# Fitting a minibinder to a plasmid stabilization system protein

The site on this plasmid stabilization system protein, from the Terrabacteria group, poses a mixed chemical problem. Its helices and neighboring strand set hydrophobic side chains among lysines and arginines, so a binder must cover nonpolar surface while accommodating positive charge. All structures and binding effects here are computed estimates, untested by experiment.

Target sequence: MTYKIKYLPLAVQDLNDIARYLSGFYPKTASRVLKELREKITKLGDTPKMCEVYRPDPAYRRMVVDQYLVFYRVNDEIKTVEVHRVLRGSWNLPQYLE

Starting binder, 86 residues: EETIEELKEEVEEAEDEDEVAKALRKLFLFLEEKEVKSVEEVEIAFDLFGELGMQAAEISDDDEISDLMLEIQEKIAEKMEEKREQ

A model of the two together, with the target as the first chain:
């Protein structure tokens, strides 16, 4: 059974900001990182609960991709992985999740 | 011969799922078929995608629309990489 992947509006904005940042400053890296993010997030549909629960707010799970953290929730009632944020690991994460 | 400025008007006017999908496809075709002239045009494409992508995420659960959004984003990044290396 494969869960659907839903990107929430802020996650789309996060990815757009990452794409703009990487393509401007790290040109040979940007499309590789974006493709890796897309591929890894898509695979969550097959194994939604493989990543660790995010202990400060256990409604979230956290997947590490390169230097980015993908915060998502698993909604079993509608069989959907909800991608809420994609943030850099060096950020003060609690303020971006709340 | 649609310019990125003409596309901006279409993005701003899109309201329902069909209009958003159409605007996304036009943005994708612009990036595939037109020679992007400058870093400024790529920055405008990022802005248009940001608006369309958030709107699409709010109103659509369609996997094909989601895949198109990600392909556009990857293409815009590729275009910026090309212009930055010139």
């Amino acid at each position: 059974m494969t869960y659907k992947i839903k990107y929430l509006p802020l996650a789309v904005q996060d990815l757009n900001d990452i794409a703009r940042y990487l393509s401007g400053f790290y040109p040979k890296t940007a499309s590789r990182v974006l493709k890796e993010l897309r591929e890894k997030i898509t695979k969550l549909g097959d194994t939604p609960k493989m990543c660790e629960v995010y202990r400060p707010d256990p409604a979230y799970r956290r997947m590490v991709v390169d230097q980015y953290l993908v915060f998502y929730r698993v909604n079993d009632e509608i069989k959907t992985v909800e991608v809420h944020r994609v943030l850099r690991g060096s950020w003060n994460l609690p303020q971006y999740l709340e | 011969e649609e310019t990125i400025e003409e596309l901006k008007e279409e993005v701003e006017e899109a309201e329902d799922e069909d209009e958003v999908a159409k605007a996304l496809r036009k943005l994708f075709l612009f990036l595939e078929e037109k020679e992007v002239k400058s870093v400024e045009e790529v920055e405008i494409a990022f802005d248009l995608f940001g608006e369309l992508g958030m709107q699409a995420a709010e109103i659509s659960d369609d996997d094909e629309i989601s895949d198109l959004m990600l392909e556009i984003q990857e293409k815009i990044a590729e275009k910026m990489e090309e212009k930055r290396e010139q």

Every mutation is in the binder, and each candidate is built on and compared with the best design so far.

Candidate 1. Consider Glu74Ile, which replaces a helix 4 residue salt-bridged to target Arg38. It is predicted to improve binding and is carried forward. Isoleucine packs against target Leu34 and Lys35, suggesting that covering the leucine and the lysine's hydrocarbon stem is worth more than the ion pair.

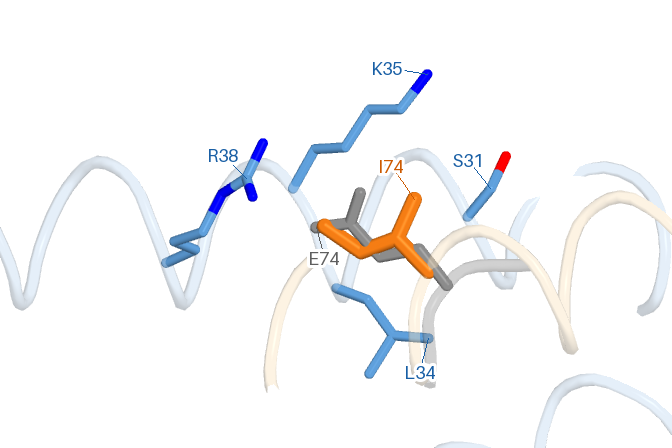
Glu74Ile near target Ser31, Leu34, Lys35 and Arg38, with the old side chain gray, the new one orange and the target blue. Dashes in these pictures mark polar contacts in a single prediction; the text follows the consensus of the predictions, so the two can differ.

Candidate 2. Phe49Tyr and Ala57Thr in helix 3 accompany Leu70Asn in helix 4. The original residues touch target Val12 and Asn16, Lys6 and Pro9, and Tyr7 and Arg38, respectively. With these in place, the modeled binder falls far below the best design so far and is set aside. Tyr49 and Asn70 hydrogen-bond to target Arg38 but leave Val12 and Tyr7, while Thr57 loses the backbone bond to Lys6. Trading packing for polarity may be costly, though no mutation is isolated.

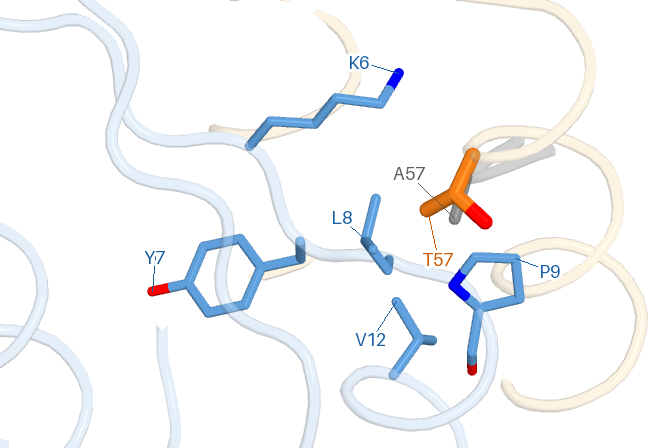
Ala57Thr beside target Lys6, Tyr7, Leu8, Pro9 and Val12.

Candidate 3. Glu58Arg reverses a helix 3 charge resting against target Pro9. For this variant, predicted binding strength persists, and Glu58 stays. Arginine makes the same contact, so charge seems unimportant here.

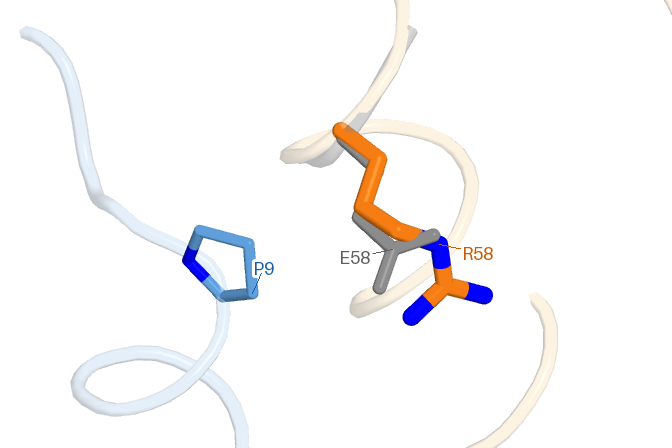
Glu58Arg beside target Pro9.

Candidate 4. Asp67Pro changes a helix 4 residue that only grazes target Arg38. Introducing it is expected to leave binding intact, and it is not adopted. Proline finds no lasting contact, so it probably changes little that matters at this stage.

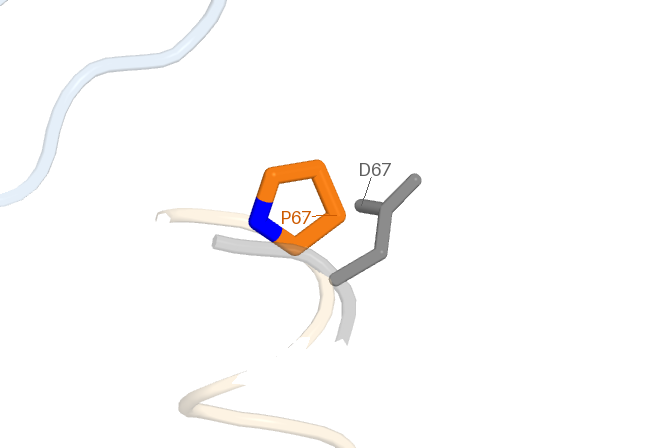
Asp67Pro, with no target residue close enough to draw.

Candidate 5. Gln73Leu replaces a helix 4 amide lying against target Leu15, Ala19 and Leu34. The predicted consequence is greatly strengthened binding, and the mutation is kept. Leucine packs on target Leu15 and Asn16, while binder Asp63 and Ser66 gain hydrogen bonds to the backbone of target Ile5. Leucine probably suits this largely nonpolar patch because it has no amide to strip of water.

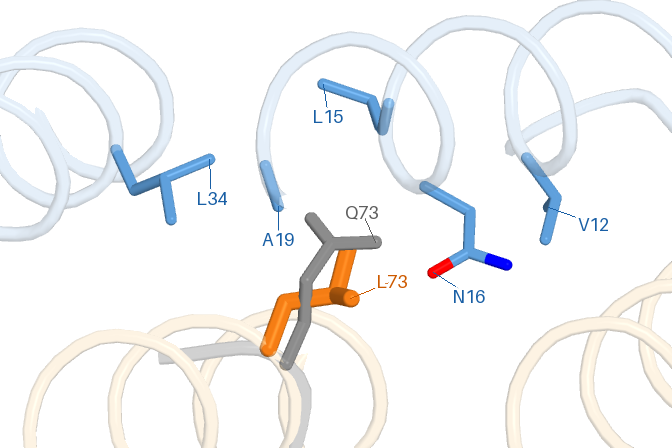
Gln73Leu among target Val12, Leu15, Asn16, Ala19 and Leu34.

Candidate 6. Consider Phe49Lys, which replaces the ring lying on target Val12 and Asn16. It is predicted to worsen binding sharply and is dropped. Lysine scarcely reaches either residue, and binder Phe46 loses its backbone bond to target Asn16. A flexible, charged chain is probably a poor substitute for a broad hydrophobic face.

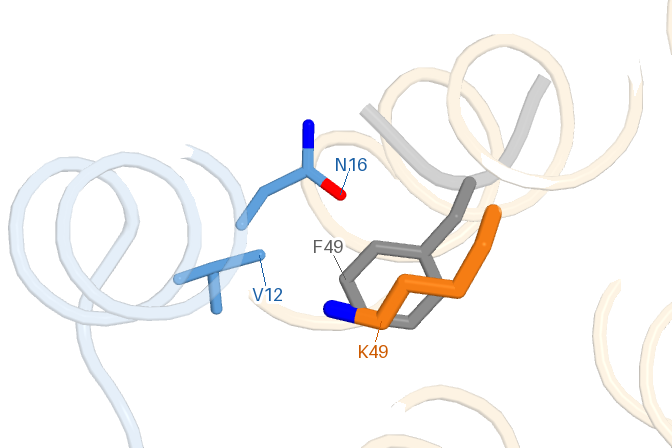
Phe49Lys near target Val12 and Asn16.

Candidate 7. Glu58Val revisits the glutamate against target Pro9. With valine in place, the modeled binder appears to match the best design so far, which stands. Valine hardly meets the proline, suggesting that this contact is dispensable.

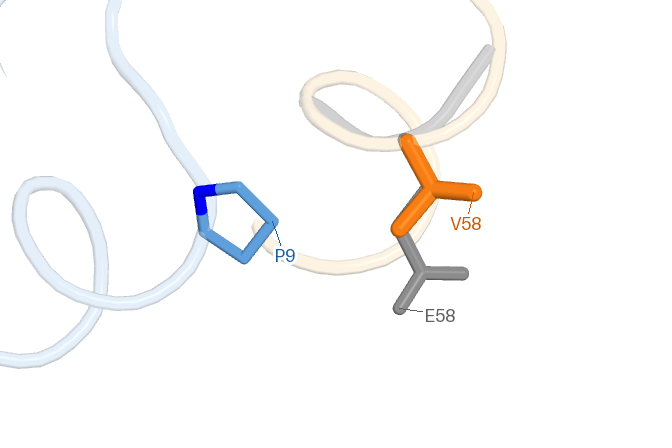
Glu58Val near target Pro9.

Candidate 8. Ser60Asp alters a loop residue with a backbone bond to target Lys6. In helix 4, Glu71Asp shortens a partner of target Arg38, and Ala77Lys enlarges a residue facing target Ala30 and Ser31. For this variant, predicted binding strength shrinks greatly, and it is discarded. Asp71 keeps the salt bridge and Lys77 adds contacts with target Ser31 and Leu34, but Asp60 loses the backbone bond. Either that loss or crowding by lysine could be responsible.

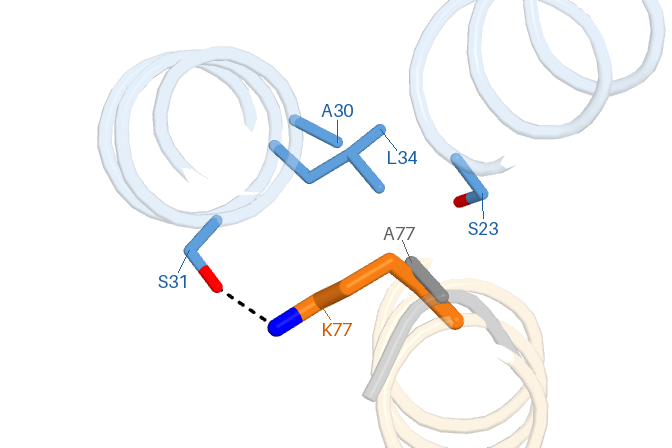
Ala77Lys near target Ser23, Ala30, Ser31 and Leu34.

Candidate 9. Leu73Phe enlarges the side chain on target Leu15 and Asn16. Introducing it is expected to lower binding substantially, so leucine stays. The ring also reaches target Val12, while binder Phe49 loses its packing on Val12 and Asn16. The two rings apparently compete for space.

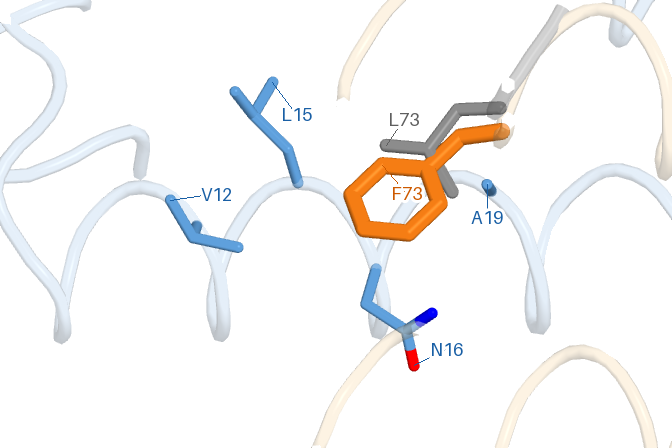
Leu73Phe among target Val12, Leu15, Asn16 and Ala19.

Candidate 10. Met54Phe changes a helix 3 residue packed against target Pro9. The computed consequence is preserved binding, and methionine is retained. Phenylalanine also rests on the proline, so either large hydrophobic group seems adequate.

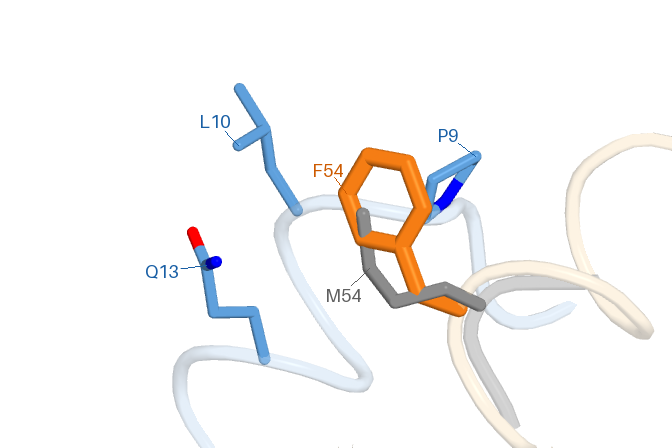
Met54Phe near target Pro9, Leu10 and Gln13.

Candidate 11. Consider Met54Asn, Asp67Asn and Leu73Met together. The original residues respectively cover target Pro9, form a salt bridge with Arg38 at this stage, and pack on Leu15 and Asn16. The combination is predicted to worsen binding greatly and is set aside. Asn54 only brushes the target, Asn67 has no stable partner, and Met73 keeps just Leu15. Thinner packing and the lost ion pair may both contribute.

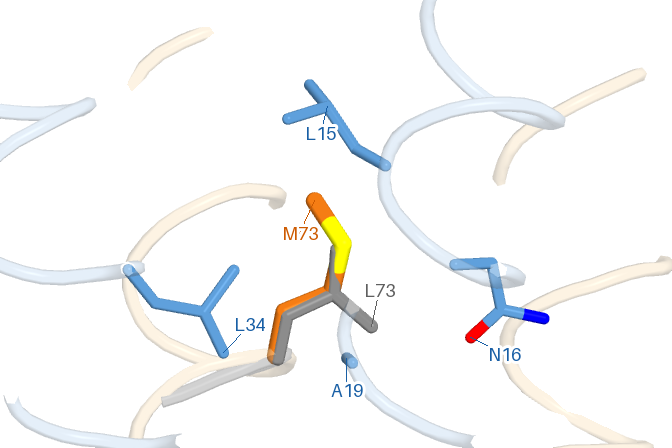
Leu73Met among target Leu15, Asn16, Ala19 and Leu34.

Candidate 12. Asp61Glu lengthens a loop residue salt-bridged to target Lys6. With it in place, the modeled binder appears level with the best design so far, and aspartate stays. Glutamate packs against the lysine without the salt bridge, which therefore seems optional.

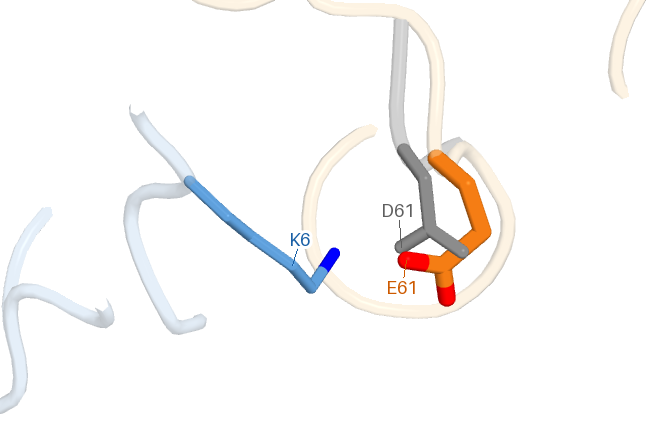
Asp61Glu beside target Lys6.

Candidate 13. Glu43Arg and Phe46Tyr in helix 3 accompany Ala77Leu. Glu43 pairs with target Arg20, Phe46 contacts Asn16, Ala19, Arg20 and Ser23, and Ala77 faces Ala30 and Ser31. For this variant, predicted binding strength falls steeply, and it is dropped. Arg43 finds no partner, Tyr46 leaves target Ala19 and Ser23, and Leu77 extends to Ala19 and Leu34. Charge reversal beside target Arg20 and bulk at binder position 77 are both plausible causes.

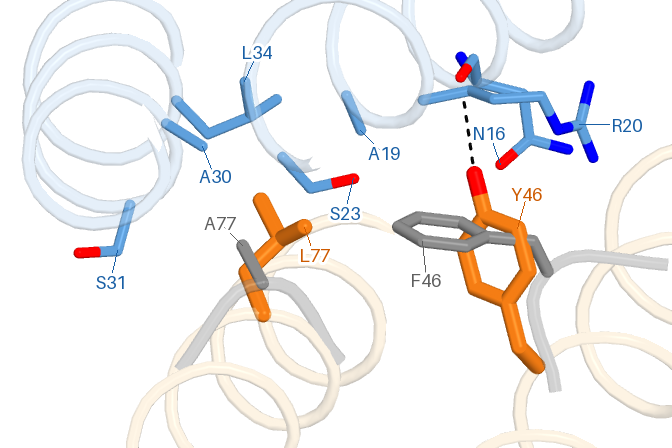
Phe46Tyr and Ala77Leu near target Asn16, Ala19, Arg20, Ser23, Ala30, Ser31 and Leu34.

Candidate 14. Phe46Val, Gly50Lys and Met54Ala all alter helix 3, where Phe46 covers target Ala19, Arg20 and Ser23, Gly50 skims Asn16, and Met54 meets Pro9. Introducing them is expected to lower binding greatly, and none is kept. Val46 gives up target Ala19 and Ser23, while Lys50 and Ala54 make only glancing contact. Reduced hydrophobic coverage is a likely explanation, though the effects cannot be separated.

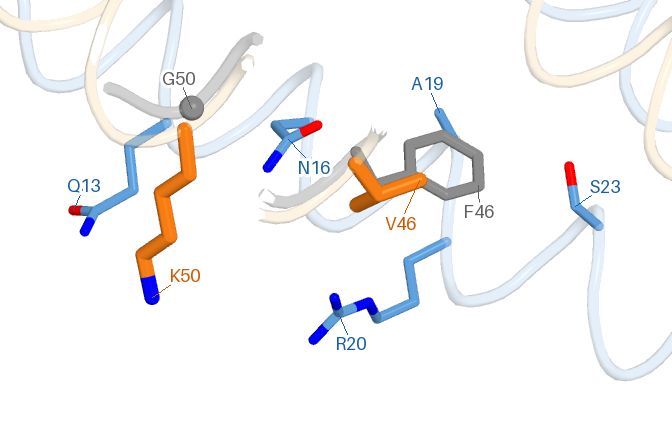
Phe46Val and Gly50Lys near target Gln13, Asn16, Ala19, Arg20 and Ser23.

Candidate 15. Ala57Leu, Glu71Arg and Glu81Tyr replace residues that respectively touch target Lys6, Leu8 and Pro9, pair with Arg38, and rest on Pro27 and Lys28 from helix 4. The predicted consequence is much weakened binding, and the candidate is discarded. Tyr81 keeps the same partners, but Arg71 brings positive charge close to target Arg38. Leu57 spreads onto target Tyr7 and Val12, while it and binder Ser60 lose their backbone bonds to Lys6. Repulsion and crowding could each matter.

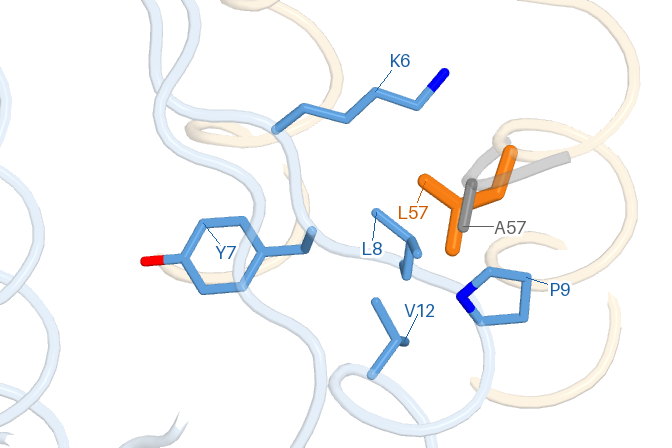
Ala57Leu beside target Lys6, Tyr7, Leu8, Pro9 and Val12.

Candidate 16. Consider Phe46Tyr alone, which adds a hydroxyl to the ring on target Ala19, Arg20 and Ser23. It is predicted to leave binding about the same and is not adopted. Tyrosine keeps the packing and adds hydrogen bonds to target Ser23 and the Ala19 backbone, perhaps only repaying the cost of shedding water. Tyrosine alone therefore does not explain candidate 13.

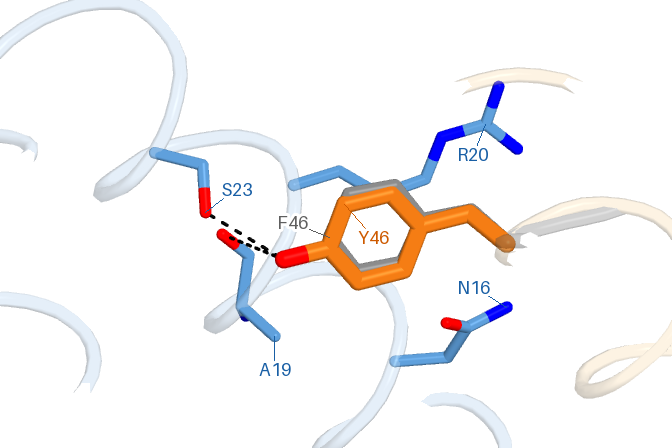
Phe46Tyr beside target Asn16, Ala19, Arg20 and Ser23.

Candidate 17. Leu70Ile, Glu71Leu and Met80Ser alter helix 4, where Leu70 touches target Tyr7 and Arg38, Glu71 pairs with Arg38, and Met80 rests on Ser23. With these in place, the modeled binder appears to outbind the best design so far, and they are kept. Ile70 packs on target Leu37 and Arg38, Leu71 lies against Arg38, and Ser80 hydrogen-bonds to the Ser23 backbone. Nonpolar packing around the arginine may outweigh the lost salt bridge, but the credit belongs to the set.

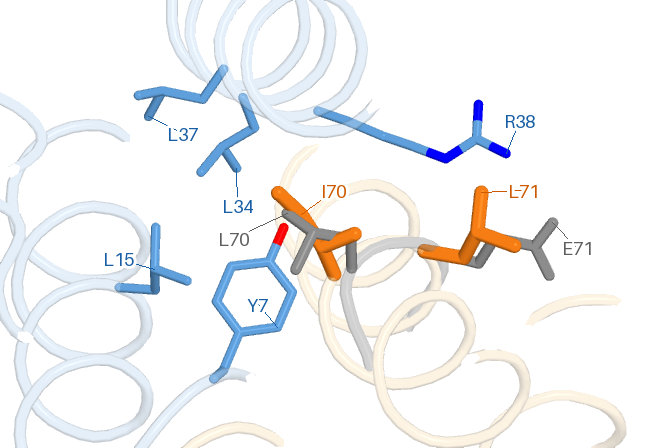
Leu70Ile and Glu71Leu near target Tyr7, Leu15, Leu34, Leu37 and Arg38.

The overall best is candidate 17, carrying Leu70Ile, Glu71Leu, Gln73Leu, Glu74Ile and Met80Ser. Its predicted binding is far better than the starting design's, and its interface is modeled with confidence.

Final binder: EETIEELKEEVEEAEDEDEVAKALRKLFLFLEEKEVKSVEEVEIAFDLFGELGMQAAEISDDDEISDLMILILIKIAEKSEEKREQ

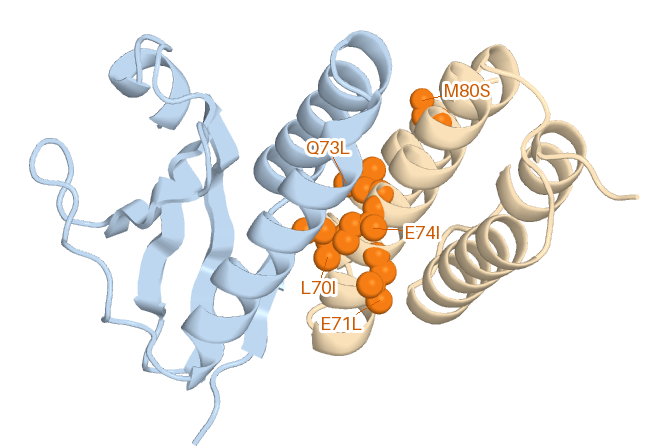
The final complex, with the target pale blue, the binder pale orange and side chains that differ from the start shown as orange spheres.

The predictions favor an aliphatic face on binder helix 4: leucine at 73 against target Leu15, isoleucine at 74 against Leu34 and Lys35, and, with evidence only as a group, Ile70 and Leu71 around Arg38 plus Ser80 at Ser23. On helix 3, they favor phenylalanine at 49 over target Val12, an aromatic ring at 46 over Ala19 and Arg20, and a large hydrophobic residue at 54 over Pro9.

The best model also keeps binder Glu43 and Asp47 paired with target Arg20, Asp67 with Arg38 and Glu78 with Lys35, along with backbone bonds from binder Ala57 and Ser60 to target Lys6. Binder position 58 seems tolerant, and 61 accepts either acid.

The clearest changes to avoid are lysine at 49 and phenylalanine at 73. Enlarging Ala57 or Ala77, or placing positive charge beside the target's arginines, also looks unfavorable, although these changes appear only in combinations.